The binder covers a surface of helices and adjoining loops, dotted with glutamates and hydrophobic side chains, in the C-terminal part of a bacterial nucleotidyl transferase of the AbiEii/AbiGii toxin family.

Target sequence: MSILHHQAIKHALSHFNLTYLQEHNILFGGGTRIALDLDEYRTSIDIDFLCPNKKSYRAVRTQVSSNSLGELVASPLTFLREIRSDRDAVRTFIKSNGCNIKLEFVSFDNYNLQAEVQPKWNVPIIDVNSCFITKLLANADRFREPVKKDIVDLIKMYEAWGEPNNLVWDEVDSHYGSAGYNSLRDALNAIANDPLCLEKTFDVCEINHSESNNIIALATEWNELIEGSENFFTP

The binder is a nanobody with this starting sequence: QLQLVESGGGLVQAGGSMRLSCAASRNLYRVLMGWHRQAPGKQRELVAKIIGDITGYADSVKGRFTISRDNTKNTVYLQMNSLKVEDTAVYYCAAPNSSGDYGYWGQGTQVTVSS

Here is the predicted structure of the unmutated complex.
């Protein structure tokens, strides 16, 4: 893992206005929030803020122009391109400690996302359940793609936090039906039966050999538990 | 790797009660968990199983033993009431592997029922 990328991320985060973000429920999420919290097991270079309702996203849009984030920041950022905004997101690139970082504020309404009680890295962060919700949805959308960051994140979350609880599954199921659970099961099964399916992911995410072996072992463990448990109801 | 640790065993008089605990290293709500026992010279046998809130029991313990879980403590319990001398065994908790058998086991805890 590159410590320099994550130092650049933390430096960029220090420019944000914690009071404004907390007041308006604008939450740091996505892969970088997870990687920073879980010992930086992979390189992650995006900053994603999730706006869990229309009011939160509106609070972002009222501050943004083509060259300013307004009250979203407490000190200036260096923009590498014009800030673009539409109905669904505000997007730009920033420079921090020599690194180019994609910055997004994404409308994420109709999802029951919650903040952790304590902010980290000068920003409010999504809680553990919300990490599971967002990654289970993302895995359902993307697990068949060649680079499978979401299932790797879910496996590391399983190692650190255990299985998602019923509140997580209730939320995922309400949006995706059985696809959230089925895609997790299918992704873990694919890894357990052919670990080479993660080879490109390990390369792109700069995951070292020791951690790669750990991820495969955890996927195998989790897959065995799921498969063995499903047989309980088979007549 | 997943670890299961049993506790709560010991010596008890016939007719008495005892509660066993199985602490898991991860929260395993959607995972089947089972209690097994092995008496000296006997084959290991399933005693009780739980997945979510659904439970099952061996005929020899129905009405006397109750399996439950506390997800806040990552722990599965076996409450054993009206104990009989024939309940004397080492009790193991277990979780399944892909083959449909139990592949993850604790070290076991001894239960001895005296008359």
């Amino acid at each position: 893992m590159s410590i320099l990328h994550h130092q650049a991320i933390k430096h960029a985060l220090s420019h944000f206005n914690l009071t404004y973000l907390q007041e308006h429920n604008i939450l740091f999420g996505g892969g970088t929030r997870i990687a920073l919290d879980l010992d930086e097991y992979r390189t992650s270079i995006d900053i994603d803020f999730l706006c869990p309702n229309k009011k939160s996203y509106r609070a972002v849009r009222t501050q943004v122009s083509s060259n300013s984030l307004g009250e979203l920041v407490a000190s200036p950022l260096t923009f590498l391109r014009e800030i673009r905004s539409d109905r669904d997101a505000v997007r730009t690139f920033i420079k921090s400690n020599g690194c180019n970082i994609k910055l997004e504020f994404v409308s994420f309404d109709n999802y029951n996302l919650q903040a952790e009680v304590q902010p980290k890295w000068n920003v409010p962060i999504i809680d553990v359940n919300s990490c599971f919700i967002t990654k289970l949805l993302a895995n359902a959308d993307r697990f068949r793609e060649p680079v499978k960051k979401d299932i790797v994140d879910l496996i590391k979350m399983y190692e650190a936090w255990g299985e998602p609880n019923n509140l997580v599954w209730d939320e995922v199921d309400s949006h995706y039906g059985s696809a959230g659970y089925n895609s997790l099961r299918d992704a873990l099964n694919a890894i357990a039966n052919d670990p080479l399916c993660l080879e490109k992911t390990f390369d792109v995410c700069e995951i070292n050999h020791s951690e790669s072996n750990n991820i495969i072992a955890l996927a195998t463990e989790w897959n065995e538990l799921i498969e063995g448990s499903e047989n309980f109801f088979t007549p | 790797q997943l670890q299961l640790v049993e506790s709560g065993g010991g010596l008890v008089q016939a007719g008495g009660s005892m509660r066993l605990s199985c602490a898991a290293s991860r929260n395993l709500y959607r995972v089947l968990m089972g209690w097994h026992r092995q008496a000296p010279g006997k084959q290991r046998e399933l005693v009780a199983k739980i997945i979510g809130d659904i439970t099952g029991y061996a005929d020899s313990v129905k009405g006397r033993f109750t399996i439950s879980r506390d997800n806040t403590k990552n722990t599965v319990y076996l409450q054993m009431n009206s104990l009989k001398v024939e309940d004397t065994a080492v009790y193991y908790c277990a979780a399944p592997n892909s083959s449909g058998d139990y592949g993850y086991w604790g070290q076991g805890t001894q239960v001895t029922v005296s008359s």

Numbering runs sequentially along each chain rather than following an antibody scheme. All structures and binding outcomes here are computed, not measured.

At the start, CDR1 lies against target Tyr158, Glu163, Trp169 and Ser229, CDR2 meets target Phe232, and CDR3 rests on the helix bearing target Glu224 and Leu225. Each mutant is made from, and compared with, the incumbent, the best design so far.

## Mutant 1

What happens when binder Leu28 changes to Arg and Leu32 to His?

The mutant ranks far lower, with no reliable placement on the target. Leu28 only grazes the target, whereas Leu32 rests against target Ser229 and Phe232. Polar side chains may suit these sites poorly, but neither replacement is isolated.

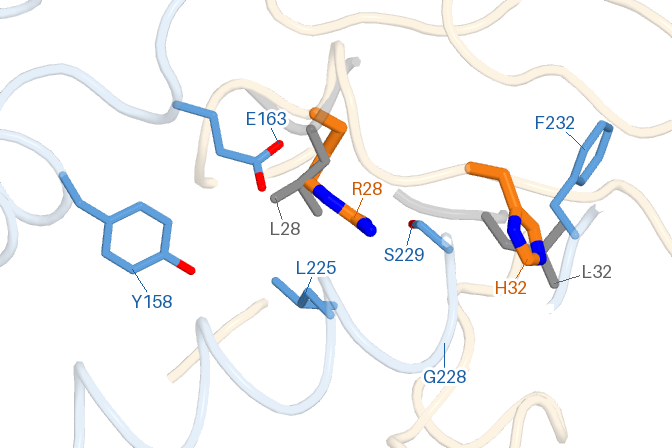
Leu28 to Arg and Leu32 to His, with old side chains gray, new ones orange, and target residues, including Tyr158 and Phe232, blue. Throughout, dashed lines are the polar contacts of just the one model drawn; only those that persist from model to model count as bonds in the text.

## Mutant 2

How does binder Arg30 to Leu fare?

It ranks about level, so the incumbent stays. Leucine keeps the backbone hydrogen bond to target Glu163 and the contact with Trp169, and also reaches target Tyr181. Binder Tyr29 now meets target Asn165, yet these additions bring no clear gain.

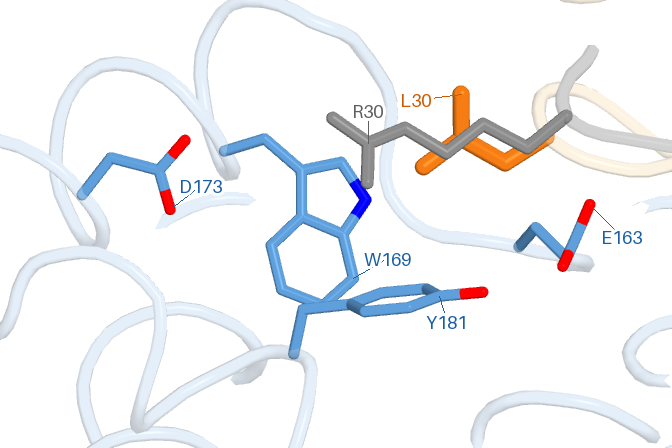
Arg30 to Leu beside target Glu163, Trp169 and Tyr181.

## Mutant 3

What does binder Asn97 to Ser do in CDR3?

The ranking hardly moves, and the replacement is dropped. Both small polar residues merely brush target Glu224 and Gly228, so little seems to be at stake.

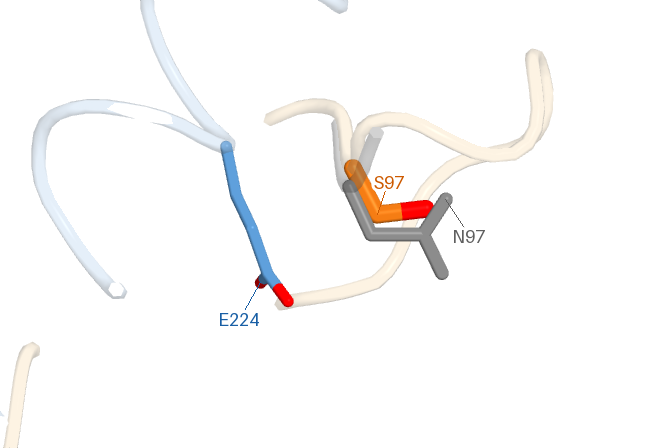
Asn97 to Ser near target Glu224.

## Mutant 4

Where does binder Val31 to Ile, in CDR1, rank?

About even with the incumbent, which remains. Valine touches target Leu225, and the larger isoleucine also reaches target Glu163 and Ile226, without evident benefit.

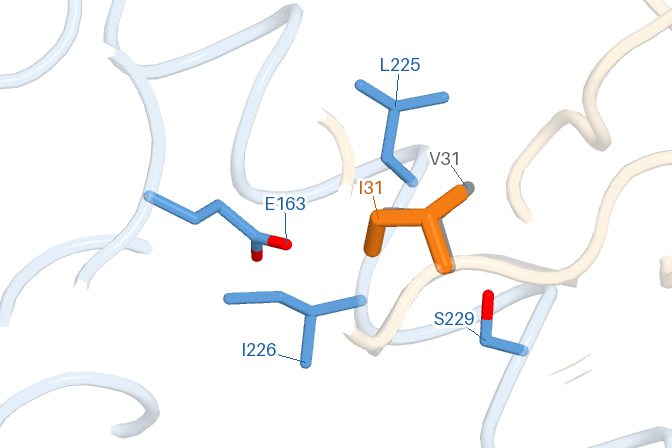
Val31 to Ile among target Glu163, Leu225 and Ile226.

## Mutant 5

What follows from combining binder Arg30 to Leu, Ile54 to Glu and Asn97 to Leu?

The modelled interface improves, and all three are carried forward. Leu30 again adds target Tyr181, and binder Tyr29 gains target Asn165. In CDR2, position 54 shifts from grazing target Phe233 to grazing Phe232, while Leu97 has no consistent partner. Since Leu30 alone is neutral, the gain presumably needs at least one other replacement, though the contacts do not show why.

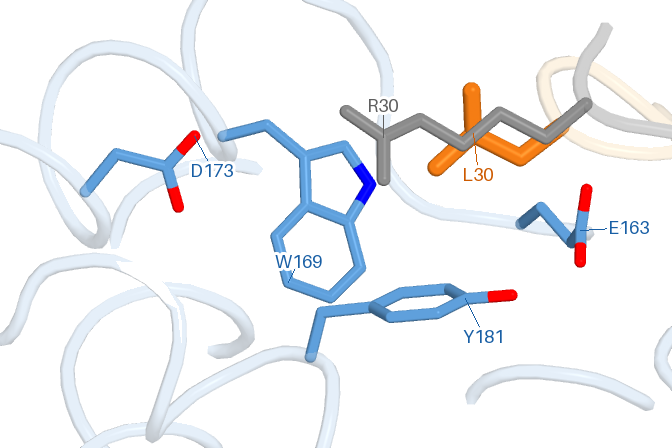
Arg30 to Leu with target Glu163, Trp169 and Tyr181.

## Mutant 6

How does binder Ser98 to Lys, in CDR3, compare?

It scores below the incumbent and is discarded. Ser98 has no persistent contact in this incumbent, while lysine forms a salt bridge with target Glu227 and a backbone hydrogen bond to target Asn231. However, binder Leu30 loses target Tyr181, hinting that a local gain has a cost elsewhere.

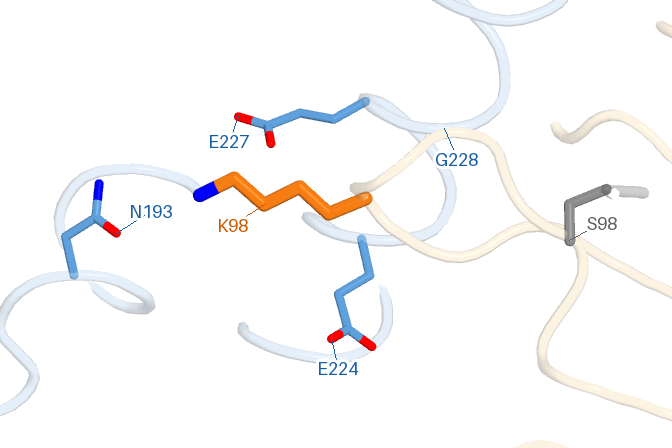
Ser98 to Lys near target Glu224 and Glu227, with the old binder laid onto the new pose.

## Mutant 7

What results from binder Tyr29 to Trp, Ser98 to Lys and Asp101 to Glu?

The modelled interface deteriorates, and none is kept. Trp29 preserves tyrosine's contacts with target Glu163, Asn165 and Asn166, and Lys98 again pairs with target Glu227. Position 101 holds no lasting contact either way, while binder Val31 gains a backbone hydrogen bond to target Glu163. These contacts do not explain the decline, although mutant 6 makes lysine a suspect.

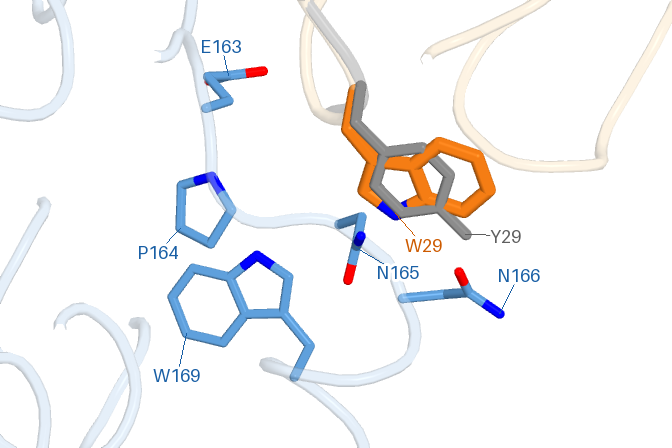
Tyr29 to Trp beside target Glu163, Asn165 and Asn166.

## Mutant 8

What if binder Tyr29 to Trp comes with Pro96 to Leu?

This pair scores far below the incumbent and yields no trustworthy pose. Pro96, in CDR3, sits against target Leu225 and Gly228. Leucine may crowd that helix or loosen a loop that proline stiffens, but its effect cannot be separated from tryptophan's.

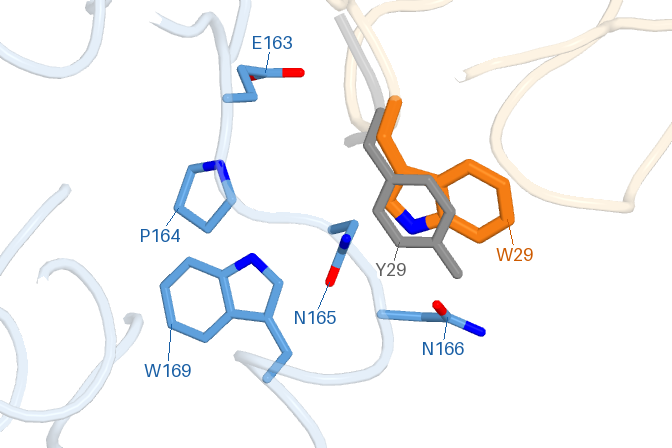
Tyr29 to Trp with target Glu163 through Asn166 and Trp169.

## Mutant 9

What is the effect of binder Leu32 to Val in CDR1?

The mutant ranks higher and becomes the incumbent. Valine retains the backbone hydrogen bond to target Ser229 and still nestles against Ser229 and Phe232. A shorter, beta-branched hydrophobic side chain may fit more comfortably, though the unchanged contacts cannot confirm it.

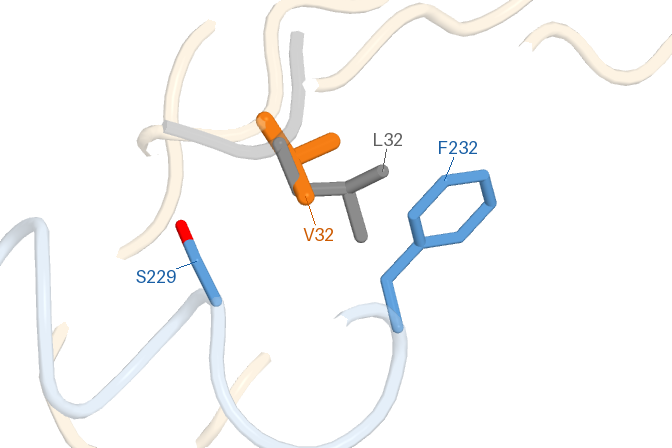
Leu32 to Val against target Ser229 and Phe232.

## Mutant 10

How do binder Leu97 to Gln, Ser98 to Arg and Tyr104 to His fare together?

The modelled interface deteriorates sharply, so the incumbent stands. Gln97 only skims target Glu224, which Leu97 now leans on. Arg98 touches that glutamate but lacks serine's hydrogen bond to target Glu227. His104 gives up tyrosine's hydrogen bond to target Glu224 and most of its contact with Leu225. Target Phe232 also exchanges binder Ile51 and Glu54 for Tyr102, suggesting that the disruption spreads beyond CDR3.

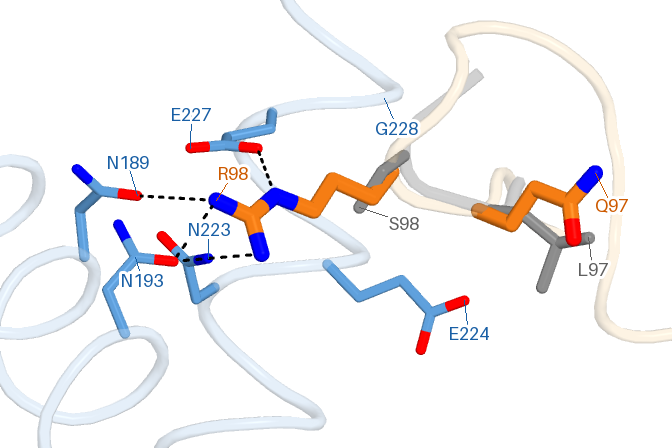
Leu97 to Gln and Ser98 to Arg near target Glu224, Glu227 and Gly228.

## Mutant 11

Where do binder Arg26 to Tyr, Leu28 to Ile and Leu97 to Asn leave the design?

It ranks far lower, and its position on the target is uncertain. In the incumbent, Arg26 lies against target Tyr158 and forms a salt bridge with Glu221, which neutral tyrosine cannot reproduce. That is a plausible cause, but changing the lightly engaged Leu28, or Leu97 beside target Glu224, may contribute.

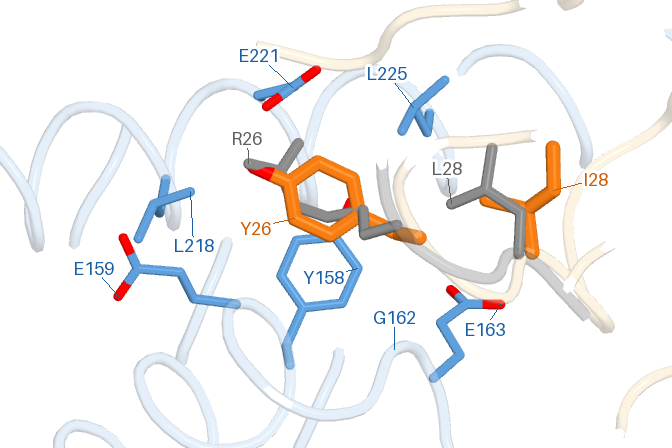
Arg26 to Tyr and Leu28 to Ile near target Tyr158, Glu221 and Leu225.

## Mutant 12

What comes of binder Tyr29 to Ser with Glu54 to Tyr?

The mutant scores far below the incumbent, without a dependable pose. Tyr29 spreads across target Asn165, Asn166 and Trp169, a surface serine is probably too small to cover. Glu54 touches target Phe232, where tyrosine might be too bulky. Either or both could be responsible.

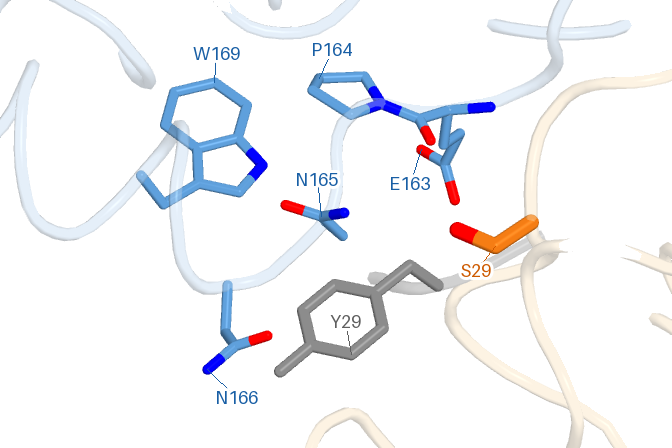
Tyr29 to Ser near target Asn165, Asn166 and Trp169, with the mutant laid onto the earlier design's pose.

## Mutant 13

How does binder Ile51 to Leu, in CDR2, rank?

Lower, so the incumbent is retained. Both isomers lie against target Phe232, and the contacts leave the difference unexplained.

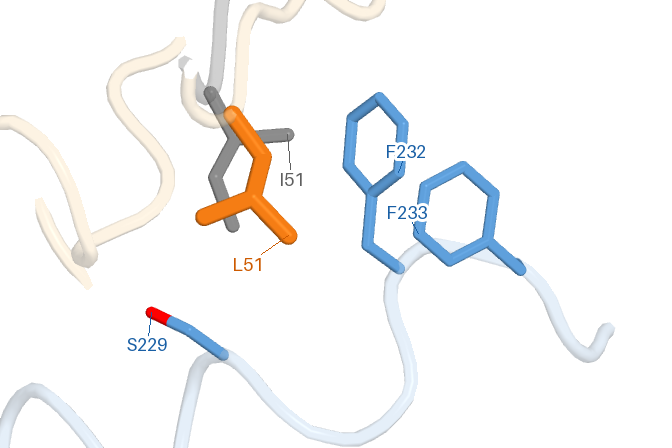
Ile51 to Leu beside target Ser229, Phe232 and Phe233.

## Mutant 14

What happens when binder Tyr29 to Trp accompanies Ile51 to Leu?

The pair scores above the incumbent and takes its place. Trp29 keeps the backbone hydrogen bond to target Glu163 and the contacts with Asn165 and Asn166, but not Trp169. Leu51 stays on target Phe232, and binder Leu30 gains packing against target Glu163 and Ile226. Because Leu51 alone ranks lower, tryptophan appears to supply the gain in this setting, perhaps by settling its neighbour more snugly.

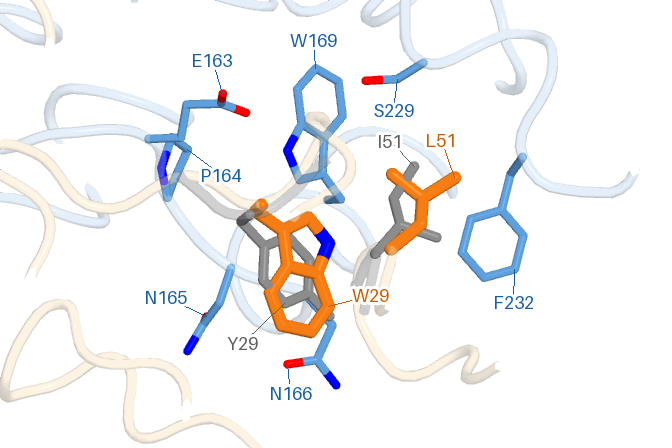
Tyr29 to Trp and Ile51 to Leu with target Asn165, Asn166 and Phe232.

## Mutant 15

What does binder Ser98 to Lys do in this background?

It ranks lower and is not adopted. Lysine lies along target Glu224 and Glu227 but forfeits serine's hydrogen bond to Glu227 and forms no salt bridge. Since lysine fares poorly with or without that bridge, its length may be the problem.

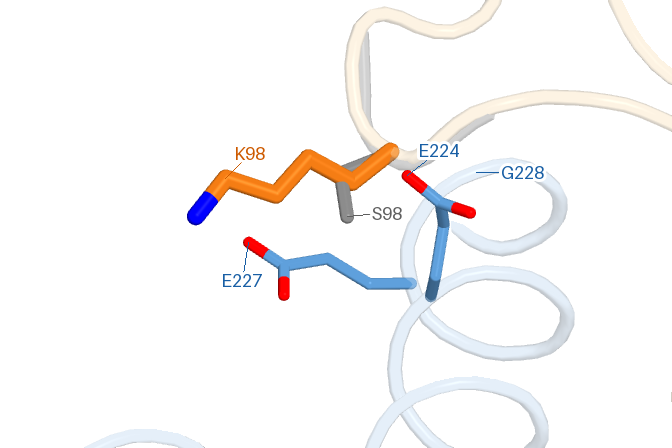
Ser98 to Lys beside target Glu224, Glu227 and Gly228.

## What this target wants

The best design is mutant 14, which ranks far higher than the start. It carries Tyr29 to Trp, Arg30 to Leu, Leu32 to Val, Ile51 to Leu, Ile54 to Glu and Asn97 to Leu, and its interface is predicted with confidence.

Final sequence: QLQLVESGGGLVQAGGSMRLSCAASRNLWLVVMGWHRQAPGKQRELVAKILGDETGYADSVKGRFTISRDNTKNTVYLQMNSLKVEDTAVYYCAAPLSSGDYGYWGQGTQVTVSS

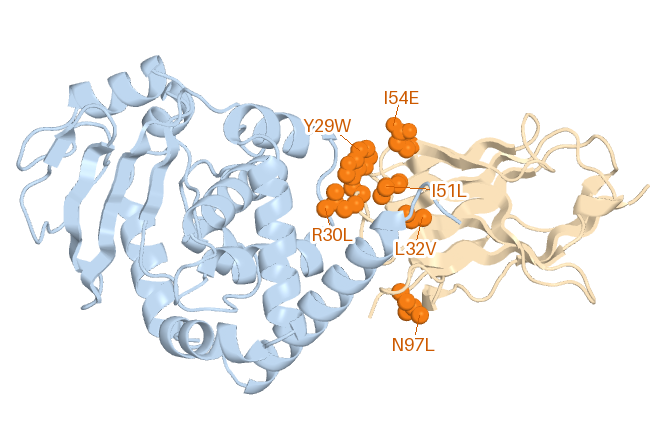
The whole final complex, with the target pale blue, the binder pale orange and side chains that differ from the start as orange spheres.

The predictions favor a CDR1 whose backbone hydrogen-bonds to target Glu163 and Ser229. Its side chains include Arg26 paired with target Glu221, a large aromatic at 29 over target Asn165 and Asn166, and a compact valine at 32 against target Phe232. Binder Leu30 fits against target Trp169 and Tyr181, though it offers no advantage alone.

Binder Lys49, Leu51 and Glu54 gather around target Phe232, with Leu51 supported only alongside Trp29. In CDR3, the predictions favor keeping Pro96 against target Gly228, Leu97 on target Glu224, a small hydrogen-bonding serine at 98 for target Glu227, and Tyr104 across target Glu221, Glu224 and Leu225.

They disfavor long, positively charged side chains at binder position 98, despite the nearby glutamates. They also caution against polar replacements at 28 and 32, shrinking 29, or removing Arg26, Pro96 or Tyr104, although that evidence comes only from combined replacements.